Student: How does a small helical binder grip a site made mostly of loops, where aromatic rings lie among charged groups that water already satisfies?

Tutor: It has to cover the rings while offering the charges suitable partners. That is the problem on this target, a magnesium-dependent phosphatase from leotiomyceta. All structures and binding outcomes here are computed, not measured.

Student: The target sequence is: MVKRSSKPSTPADASSATPPSSFSEGVLPKLFVFDLDYTLWPFWVDTHVAPPLKASPTHESVRDRSGESFAFYHEVPSILSSLQSSGTQVAAASRTSAPDLGREMLRLLHVADAEGTKKKAIEFFDHLEIYPGSKITHFKQLQKATGLKYEDMLFFDDESRNRNVESLGVTMYLVRDGVSRAELERGIGDWRRKYGHDVAKAGDDTV

The starting binder, a 78-residue minibinder and our first baseline, is: MTERQMLNEIAEIFRRGEDLAQALEIGRGVLNPEQMARLEELVAEFEAIDPGDDEALSDIHEEAKAFVRQARAEMEAR

Folding the sequences together gives this model.
């Protein structure tokens, strides 16, 4: 069983998280794509969760029929908020065999936006590709929905088998313990290096 | 700890890839002989995987999830 970790010691307060520094320092990918399970939250929604679900009063966690509690990784809410503020697009790509339950979890968990307004987490995603199968399929649907080049997509996932999407031109960052600010920054760095966005400035930074 | 919680613990052991003997101990407390035989086979497969073989590790994680889902379904059918 996934051990239920203690909640963050400090509730989400008015001093909302500072955006990652890479948002102000260069080019961003046009689409950020996240797996769900063990990428945004430390559980498998099709295995660990037994509906019906009920959100806590603050919507920072959700309890299932057995009384177990489920939440995002600690830094994920602030990351979603920062990405929404950056103007980039955000998508989910999940192979879960419980797509309706995955969507329900995203509806029941809330995230504060940059103004401190609590919204359903699902509202922070521009696209949701949640269904079984190879993620090649998910990314082809994202390309169709967005019109963006695969080379402008940055993907976070905890499973190396999903690296097959790199054959399309997507940059994948393999997360170990879910998405954190540090891993988000490293993923952005990897994408910049892969496609030449992390280049020496040709003398224009002297002015 | 409920049978569901015990099965979910088995899945977590496979995700971490450590202390696989503990999965067998938990399984002996909750699984029938056919399920236990499948778990033993799954553990043996995992232990044969090269730790650097990310694709094989990912595949065994999916097998572990499928095992847990199937075992839960079989228990609920009783």
């Amino acid at each position: 069983m996934v051990k239920r970790s203690s909640k963050p010691s400090t509730p989400a307060d008015a001093s909302s998280a500072t955006p990652p520094s890479s948002f102000s320092e260069g080019v961003l990918p046009k689409l950020f794509v996240f797996d769900l399970d063990y990428t945004l939250w430390p559980f498998w929604v099709d295995t660990h969760v037994a509906p019906p679900l009920k959100a806590s009063p603050t919507h920072e966690s959700v309890r299932d029929r057995s009384g177990e509690s489920f939440a995002f990784y600690h830094e994920v809410p602030s990351i979603l908020s920062s990405l929404q503020s950056s103007g980039t697009q955000v998508a989910a790509a999940s192979r879960t065999s419980a797509p309706d339950l995955g969507r329900e979890m995203l509806r029941l968990l809330h995230v504060a936006d940059a103004e401190g307004t609590k919204k359903k987490a699902i509202e922070f995603f521009d696209h949701l590709e949640i269904y079984p199968g190879s993620k090649i399929t998910h990314f082809k649907q994202l390309q169709k929905a967005t019109g963006l080049k695969y080379e402008d997509m940055l993907f976070f996932d905890d499973e190396s088998r999903n690296r097959n999407v790199e054959s399309l031109g997507v940059t994948m960052y393999l997360v170990r313990d879910g998405v954190s600010r540090a891993e988000l920054e490293r993923g952005i760095g990897d994408w910049r290096r892969k496609y030449g966005h992390d280049v020496a400035k040709a003398g224009d930074d002297t002015v | 700890m409920t049978e569901r919680q015990m099965l979910n613990e088995i899945a977590e052991i496979f995700r971490r890839g450590e202390d696989l003997a503990q999965a067998l101990e938990i399984g002996r407390g909750v699984l029938n002989p056919e399920q236990m035989a499948r778990l033993e086979e799954l553990v043996a497969e995992f232990e044969a995987i090269d730790p650097g073989d990310d694709e094989a590790l990912s595949d065994i994680h999916e097998e572990a999830k499928a095992f847990v889902r199937q075992a839960r379904a079989e228990m609920e059918a009783r």

In the first trial, would you expect Glu62Lys to destabilise the complex? Binder Glu62, on helix 4, lies against target Arg161 and forms a salt bridge with it.

Tutor: Yes, the complex is likely destabilised. No reliable pose emerges, but facing arginine with another positive charge plausibly turns attraction into repulsion.

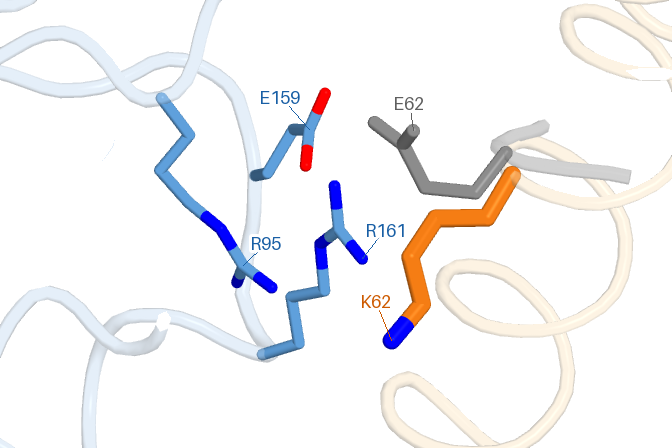
Glu62Lys laid onto the earlier pose, with the old side chain gray, the new one orange and target Arg95, Glu159 and Arg161 blue. Each close-up shows one of several predicted models, with close polar atoms joined by dashes; the description keeps to bonds found in a majority of the models.

Student: Binder Lys65, also on helix 4, rests on target Trp44 and pairs with Asp46. Before I order Lys65Tyr, does it hurt binding?

Tutor: Yes, predicted binding suffers badly, and the pose is uncertain. Tyrosine lacks the charge and may be too bulky here.

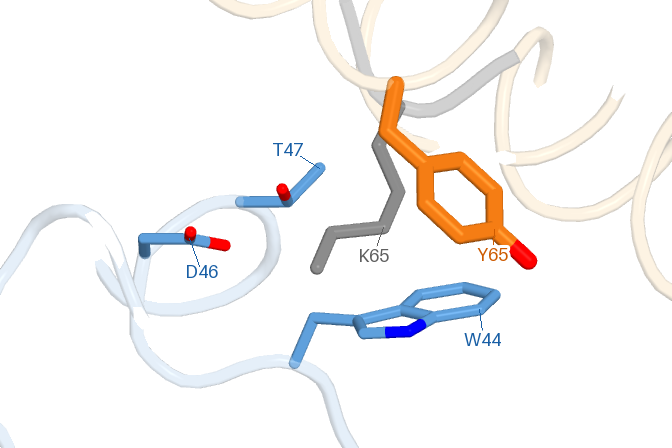
Lys65Tyr with target Trp44, Asp46 and Thr47.

Student: On helix 1, binder Asn8 touches target His48. Does Asn8Thr strengthen the hold?

Tutor: No, predicted binding stays roughly where it was. Threonine also touches His48, so either small polar residue seems adequate.

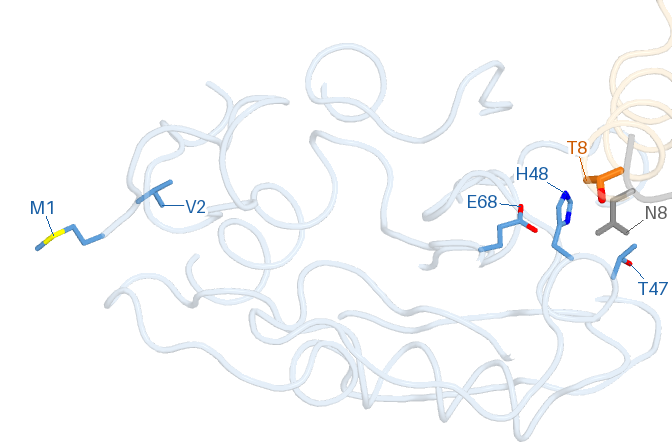
Asn8Thr near target Thr47 and His48.

Student: Binder Ala11, a turn along, sits against target Trp44. I claim Ala11Leu binds better than the baseline. Agree?

Tutor: I disagree; it is predicted to be about equal. Leucine reaches target Thr47 and His48 as well, but extra contact brings no clear gain. Neither this mutation nor Asn8Thr is kept.

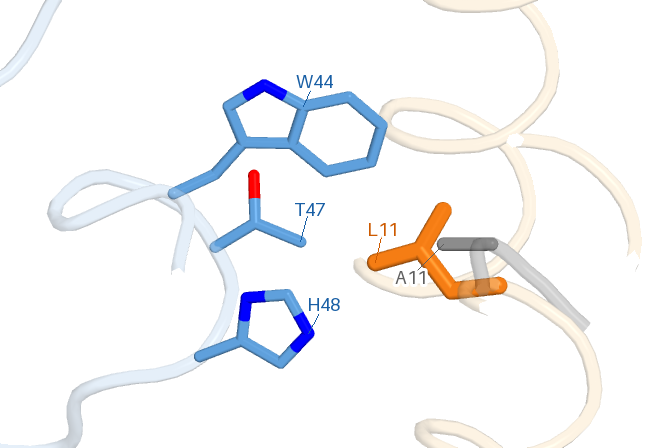
Ala11Leu with target Trp44, Thr47 and His48.

Student: Binder Arg15, on helix 1, lies against target Tyr38 and Trp44. Would binding suffer with Arg15Ile?

Tutor: Yes, it is predicted to suffer. Without a dependable pose, I can only suggest that short, branched isoleucine covers those rings poorly.

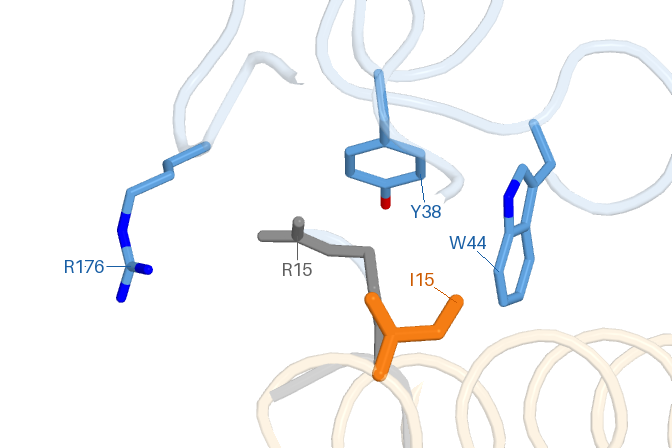
Arg15Ile laid onto the earlier pose, with target Tyr38 and Trp44.

Student: Would you expect Arg15Tyr, replacing that same arginine against the two rings, to destabilise the complex?

Tutor: No, the complex is likely much more stable, and this becomes the baseline. Tyrosine contacts both rings and hydrogen-bonds to target Asp158, probably suiting a spot both aromatic and polar. The pose shifts too: binder Glu12 gains contacts with target Trp44 and His48, while binder Lys65 loses its salt bridge.

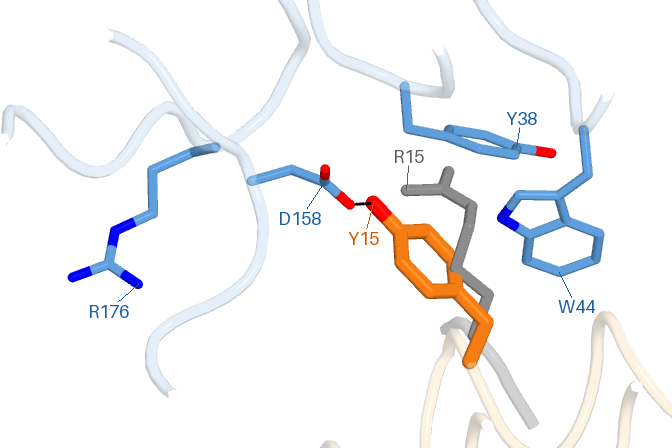
Arg15Tyr with target Tyr38, Trp44 and Asp158.

Student: Binder Leu57, on helix 4, has no consistent target contact. Before I order Leu57Phe, does it hurt?

Tutor: No, it is predicted to help, and it joins Tyr15 in the baseline. Phenylalanine makes no consistent target contact either, so the interface doesn't explain the gain. It might steady the binder's own fold.

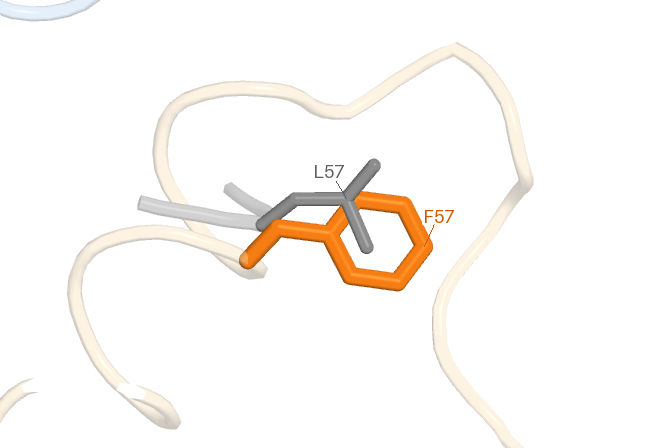
Leu57Phe, with no target residue near enough to draw.

Student: Binder Asp19, in a loop, also makes no lasting target contact. Does Asp19Ser strengthen the hold?

Tutor: No, computed binding is about unchanged. Serine likewise stays clear of the target, and the baseline keeps aspartate.

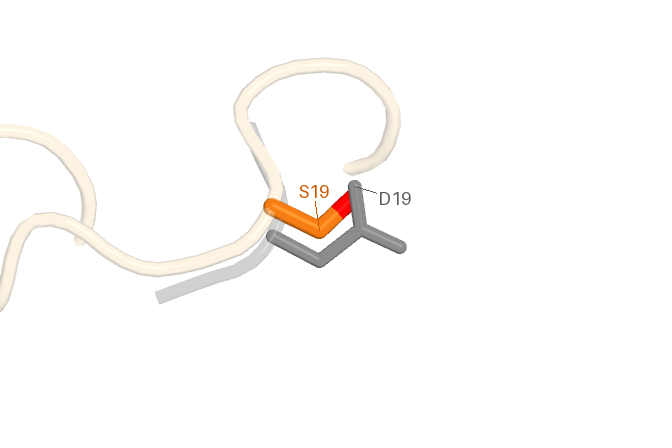
Asp19Ser, with no target residue close enough to show.

Student: Binder Arg69, on helix 4, lies across target Asp46 and Thr47, forming a salt bridge with the first and a hydrogen bond with the second. I claim Arg69Ser binds better. Agree?

Tutor: I disagree; predicted binding is far worse. Serine only grazes those residues, apparently lacking the reach and charge this loop calls for.

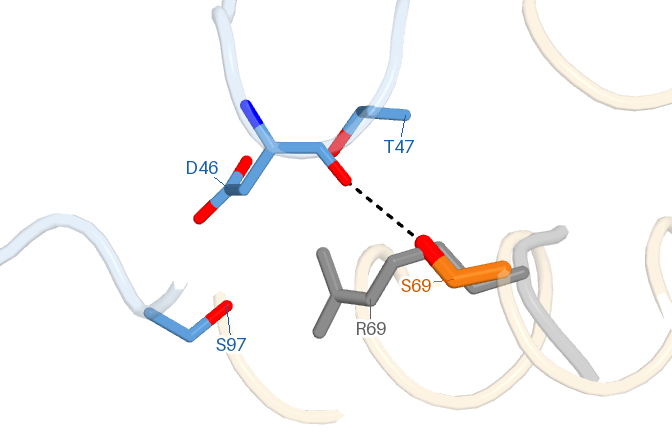
Arg69Ser with target Asp46, Thr47 and Ser97.

Student: Binder Glu12, on helix 1, touches target Trp44 and His48 and hydrogen-bonds to the histidine. Would binding suffer with Glu12Ile?

Tutor: Yes, severely, by prediction. Isoleucine still touches His48 but loses the hydrogen bond and the Trp44 contact. Even beside rings, a flexible chain with a polar tip seems preferable here.

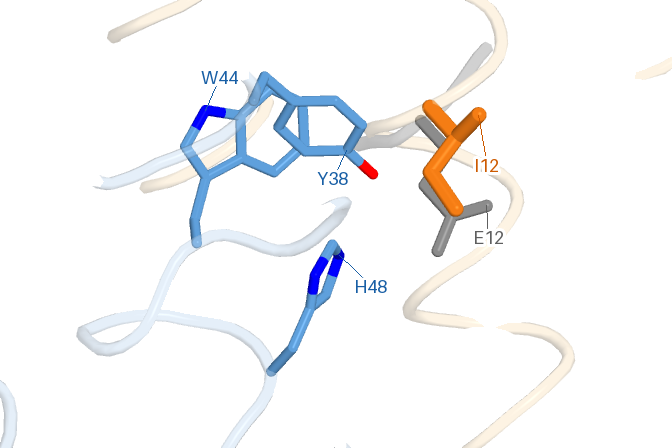
Glu12Ile with target Tyr38, Trp44 and His48.

Student: Binder Lys65 now just rests on target Trp44. Would you expect Lys65Met to destabilise the complex?

Tutor: Yes, it likely does. Methionine keeps that contact, while binder Glu62 stops lying against target Arg161 and gains a salt bridge with target Arg95. The cause is unclear, though lysine's charge may help near target Asp46 even without a salt bridge, which would also fit the tyrosine result.

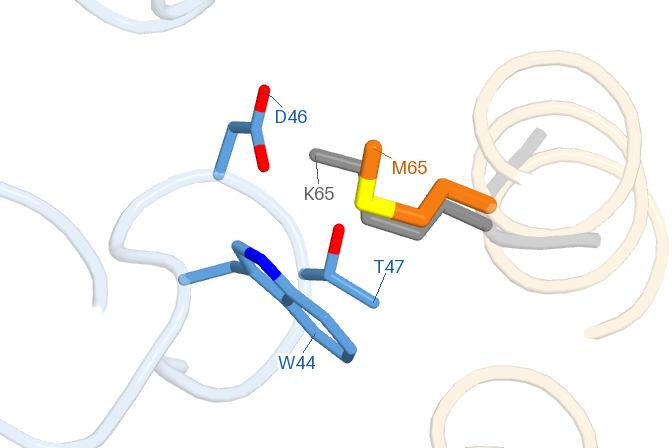
Lys65Met with target Trp44, Asp46 and Thr47.

Student: Binder Tyr15 touches target Tyr38 and Trp44 and hydrogen-bonds to Asp158. Before I order Tyr15Phe, does it hurt?

Tutor: Yes, predicted binding suffers greatly. The pose shifts, and phenylalanine touches target Trp44 and Glu159, losing Tyr38 and the Asp158 bond. Only the hydroxyl is removed, so it probably anchors the ring.

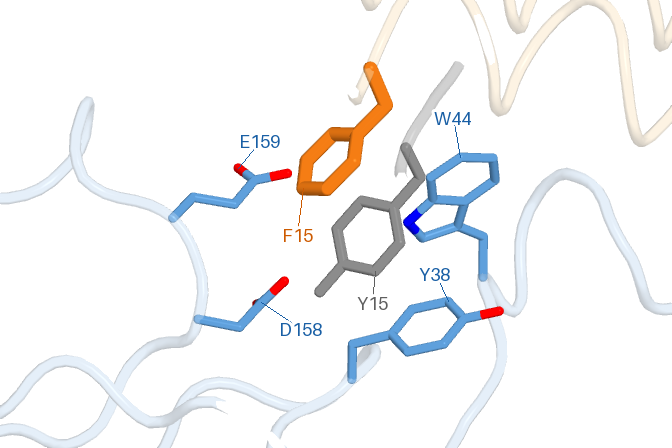
Tyr15Phe with target Tyr38, Trp44, Asp158 and Glu159.

Student: Binder His61, on helix 4, lies against target Trp44 and hydrogen-bonds to Glu159. Does His61Gln strengthen the hold?

Tutor: No, computed binding is much weaker. Glutamine keeps no steady contact, although binder Lys65 regains its salt bridge with target Asp46. Histidine's rigid ring may hold a hydrogen-bonding group in place while covering the tryptophan.

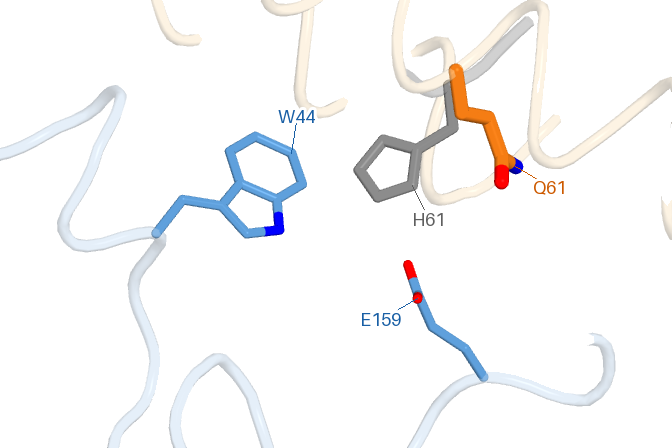
His61Gln with target Trp44 and Glu159.

Student: Binder Glu62 pairs with target Arg161 but also sits near the like charge of target Glu159. I claim Glu62Gln binds better. Agree?

Tutor: I disagree; it is predicted to bind worse. Glutamine still touches Arg161 but forms no salt bridge, suggesting that the attraction outweighs the nearby repulsion.

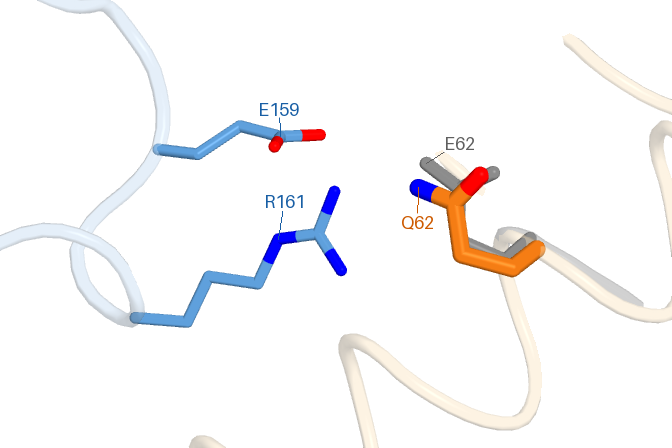
Glu62Gln with target Glu159 and Arg161.

Student: With Phe57 in place, would binding suffer from Tyr15Arg? It replaces the tyrosine that meets target Tyr38, Trp44 and Asp158.

Tutor: Yes, the predicted loss is large. Arginine touches both rings and even forms a salt bridge with Asp158, but binder Glu12 loses its hold on target His48. Tyrosine's rigid shape may position the helix in a way that a charge pair cannot.

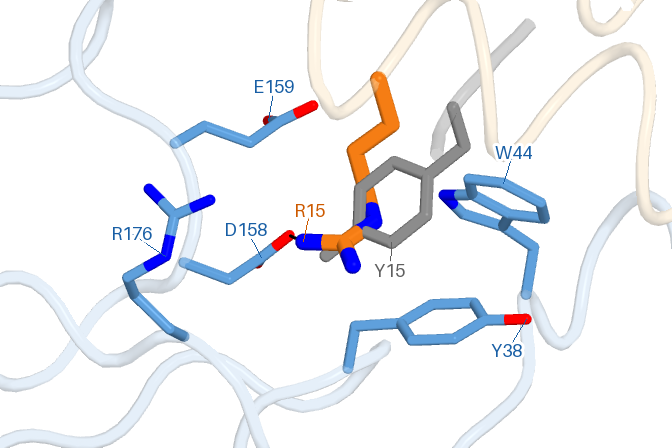
Tyr15Arg with target Tyr38, Trp44 and Asp158.

Student: Would you expect Glu62Leu to destabilise the complex? Again it replaces the glutamate paired with target Arg161 and close to Glu159.

Tutor: Yes, and likely by a lot. Leucine makes no lasting target contact, and binder Asp54 loses its hydrogen bond to target Ser160. Together with lysine and glutamine, this suggests the position needs a negative charge.

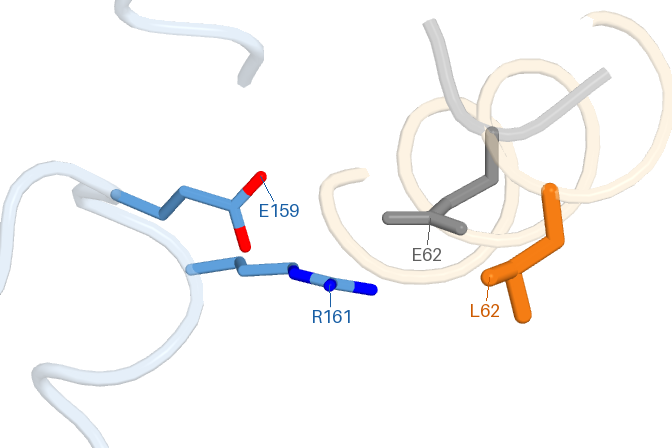
Glu62Leu with target Glu159 and Arg161.

Student: Which design comes out best?

Tutor: Arg15Tyr/Leu57Phe, predicted to bind far better than the start, with a confidently modelled interface. Its sequence is: MTERQMLNEIAEIFYRGEDLAQALEIGRGVLNPEQMARLEELVAEFEAIDPGDDEAFSDIHEEAKAFVRQARAEMEAR

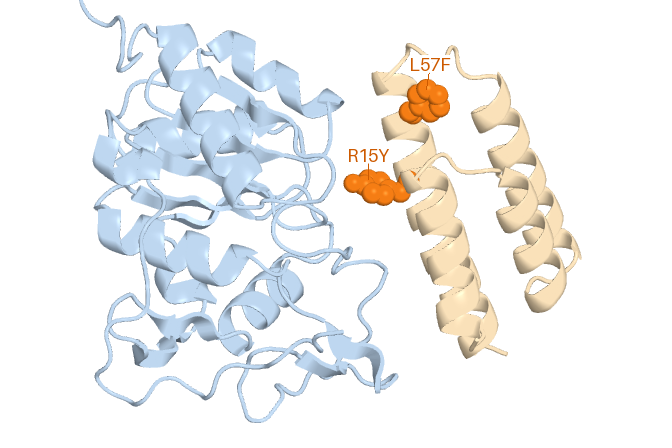
The final complex, with the target pale blue, the binder pale orange and the side chains that differ from the start as orange spheres.

Student: So what does this target want from a binder?

Tutor: The predictions favor surrounding target Trp44 with side chains that combine packing and polar chemistry. On binder helix 1, that means Tyr15, whose hydroxyl reaches target Asp158, and Glu12, bonded to target His48. On helix 4, it means His61, bonded to target Glu159, and the long, positive Lys65.

They also favor complementary charges on either side: binder Glu62 for target Arg161, and binder Arg69 for target Asp46. Phenylalanine is preferred at binder position 57 for uncertain reasons, while positions 8, 11 and 19 tolerate the mutations tried. What the predictions discourage is shortening Arg69, neutralising or reversing the charge of Glu62, replacing the rings of Tyr15 or His61 with flexible chains, and trading these polar groups for purely hydrophobic ones.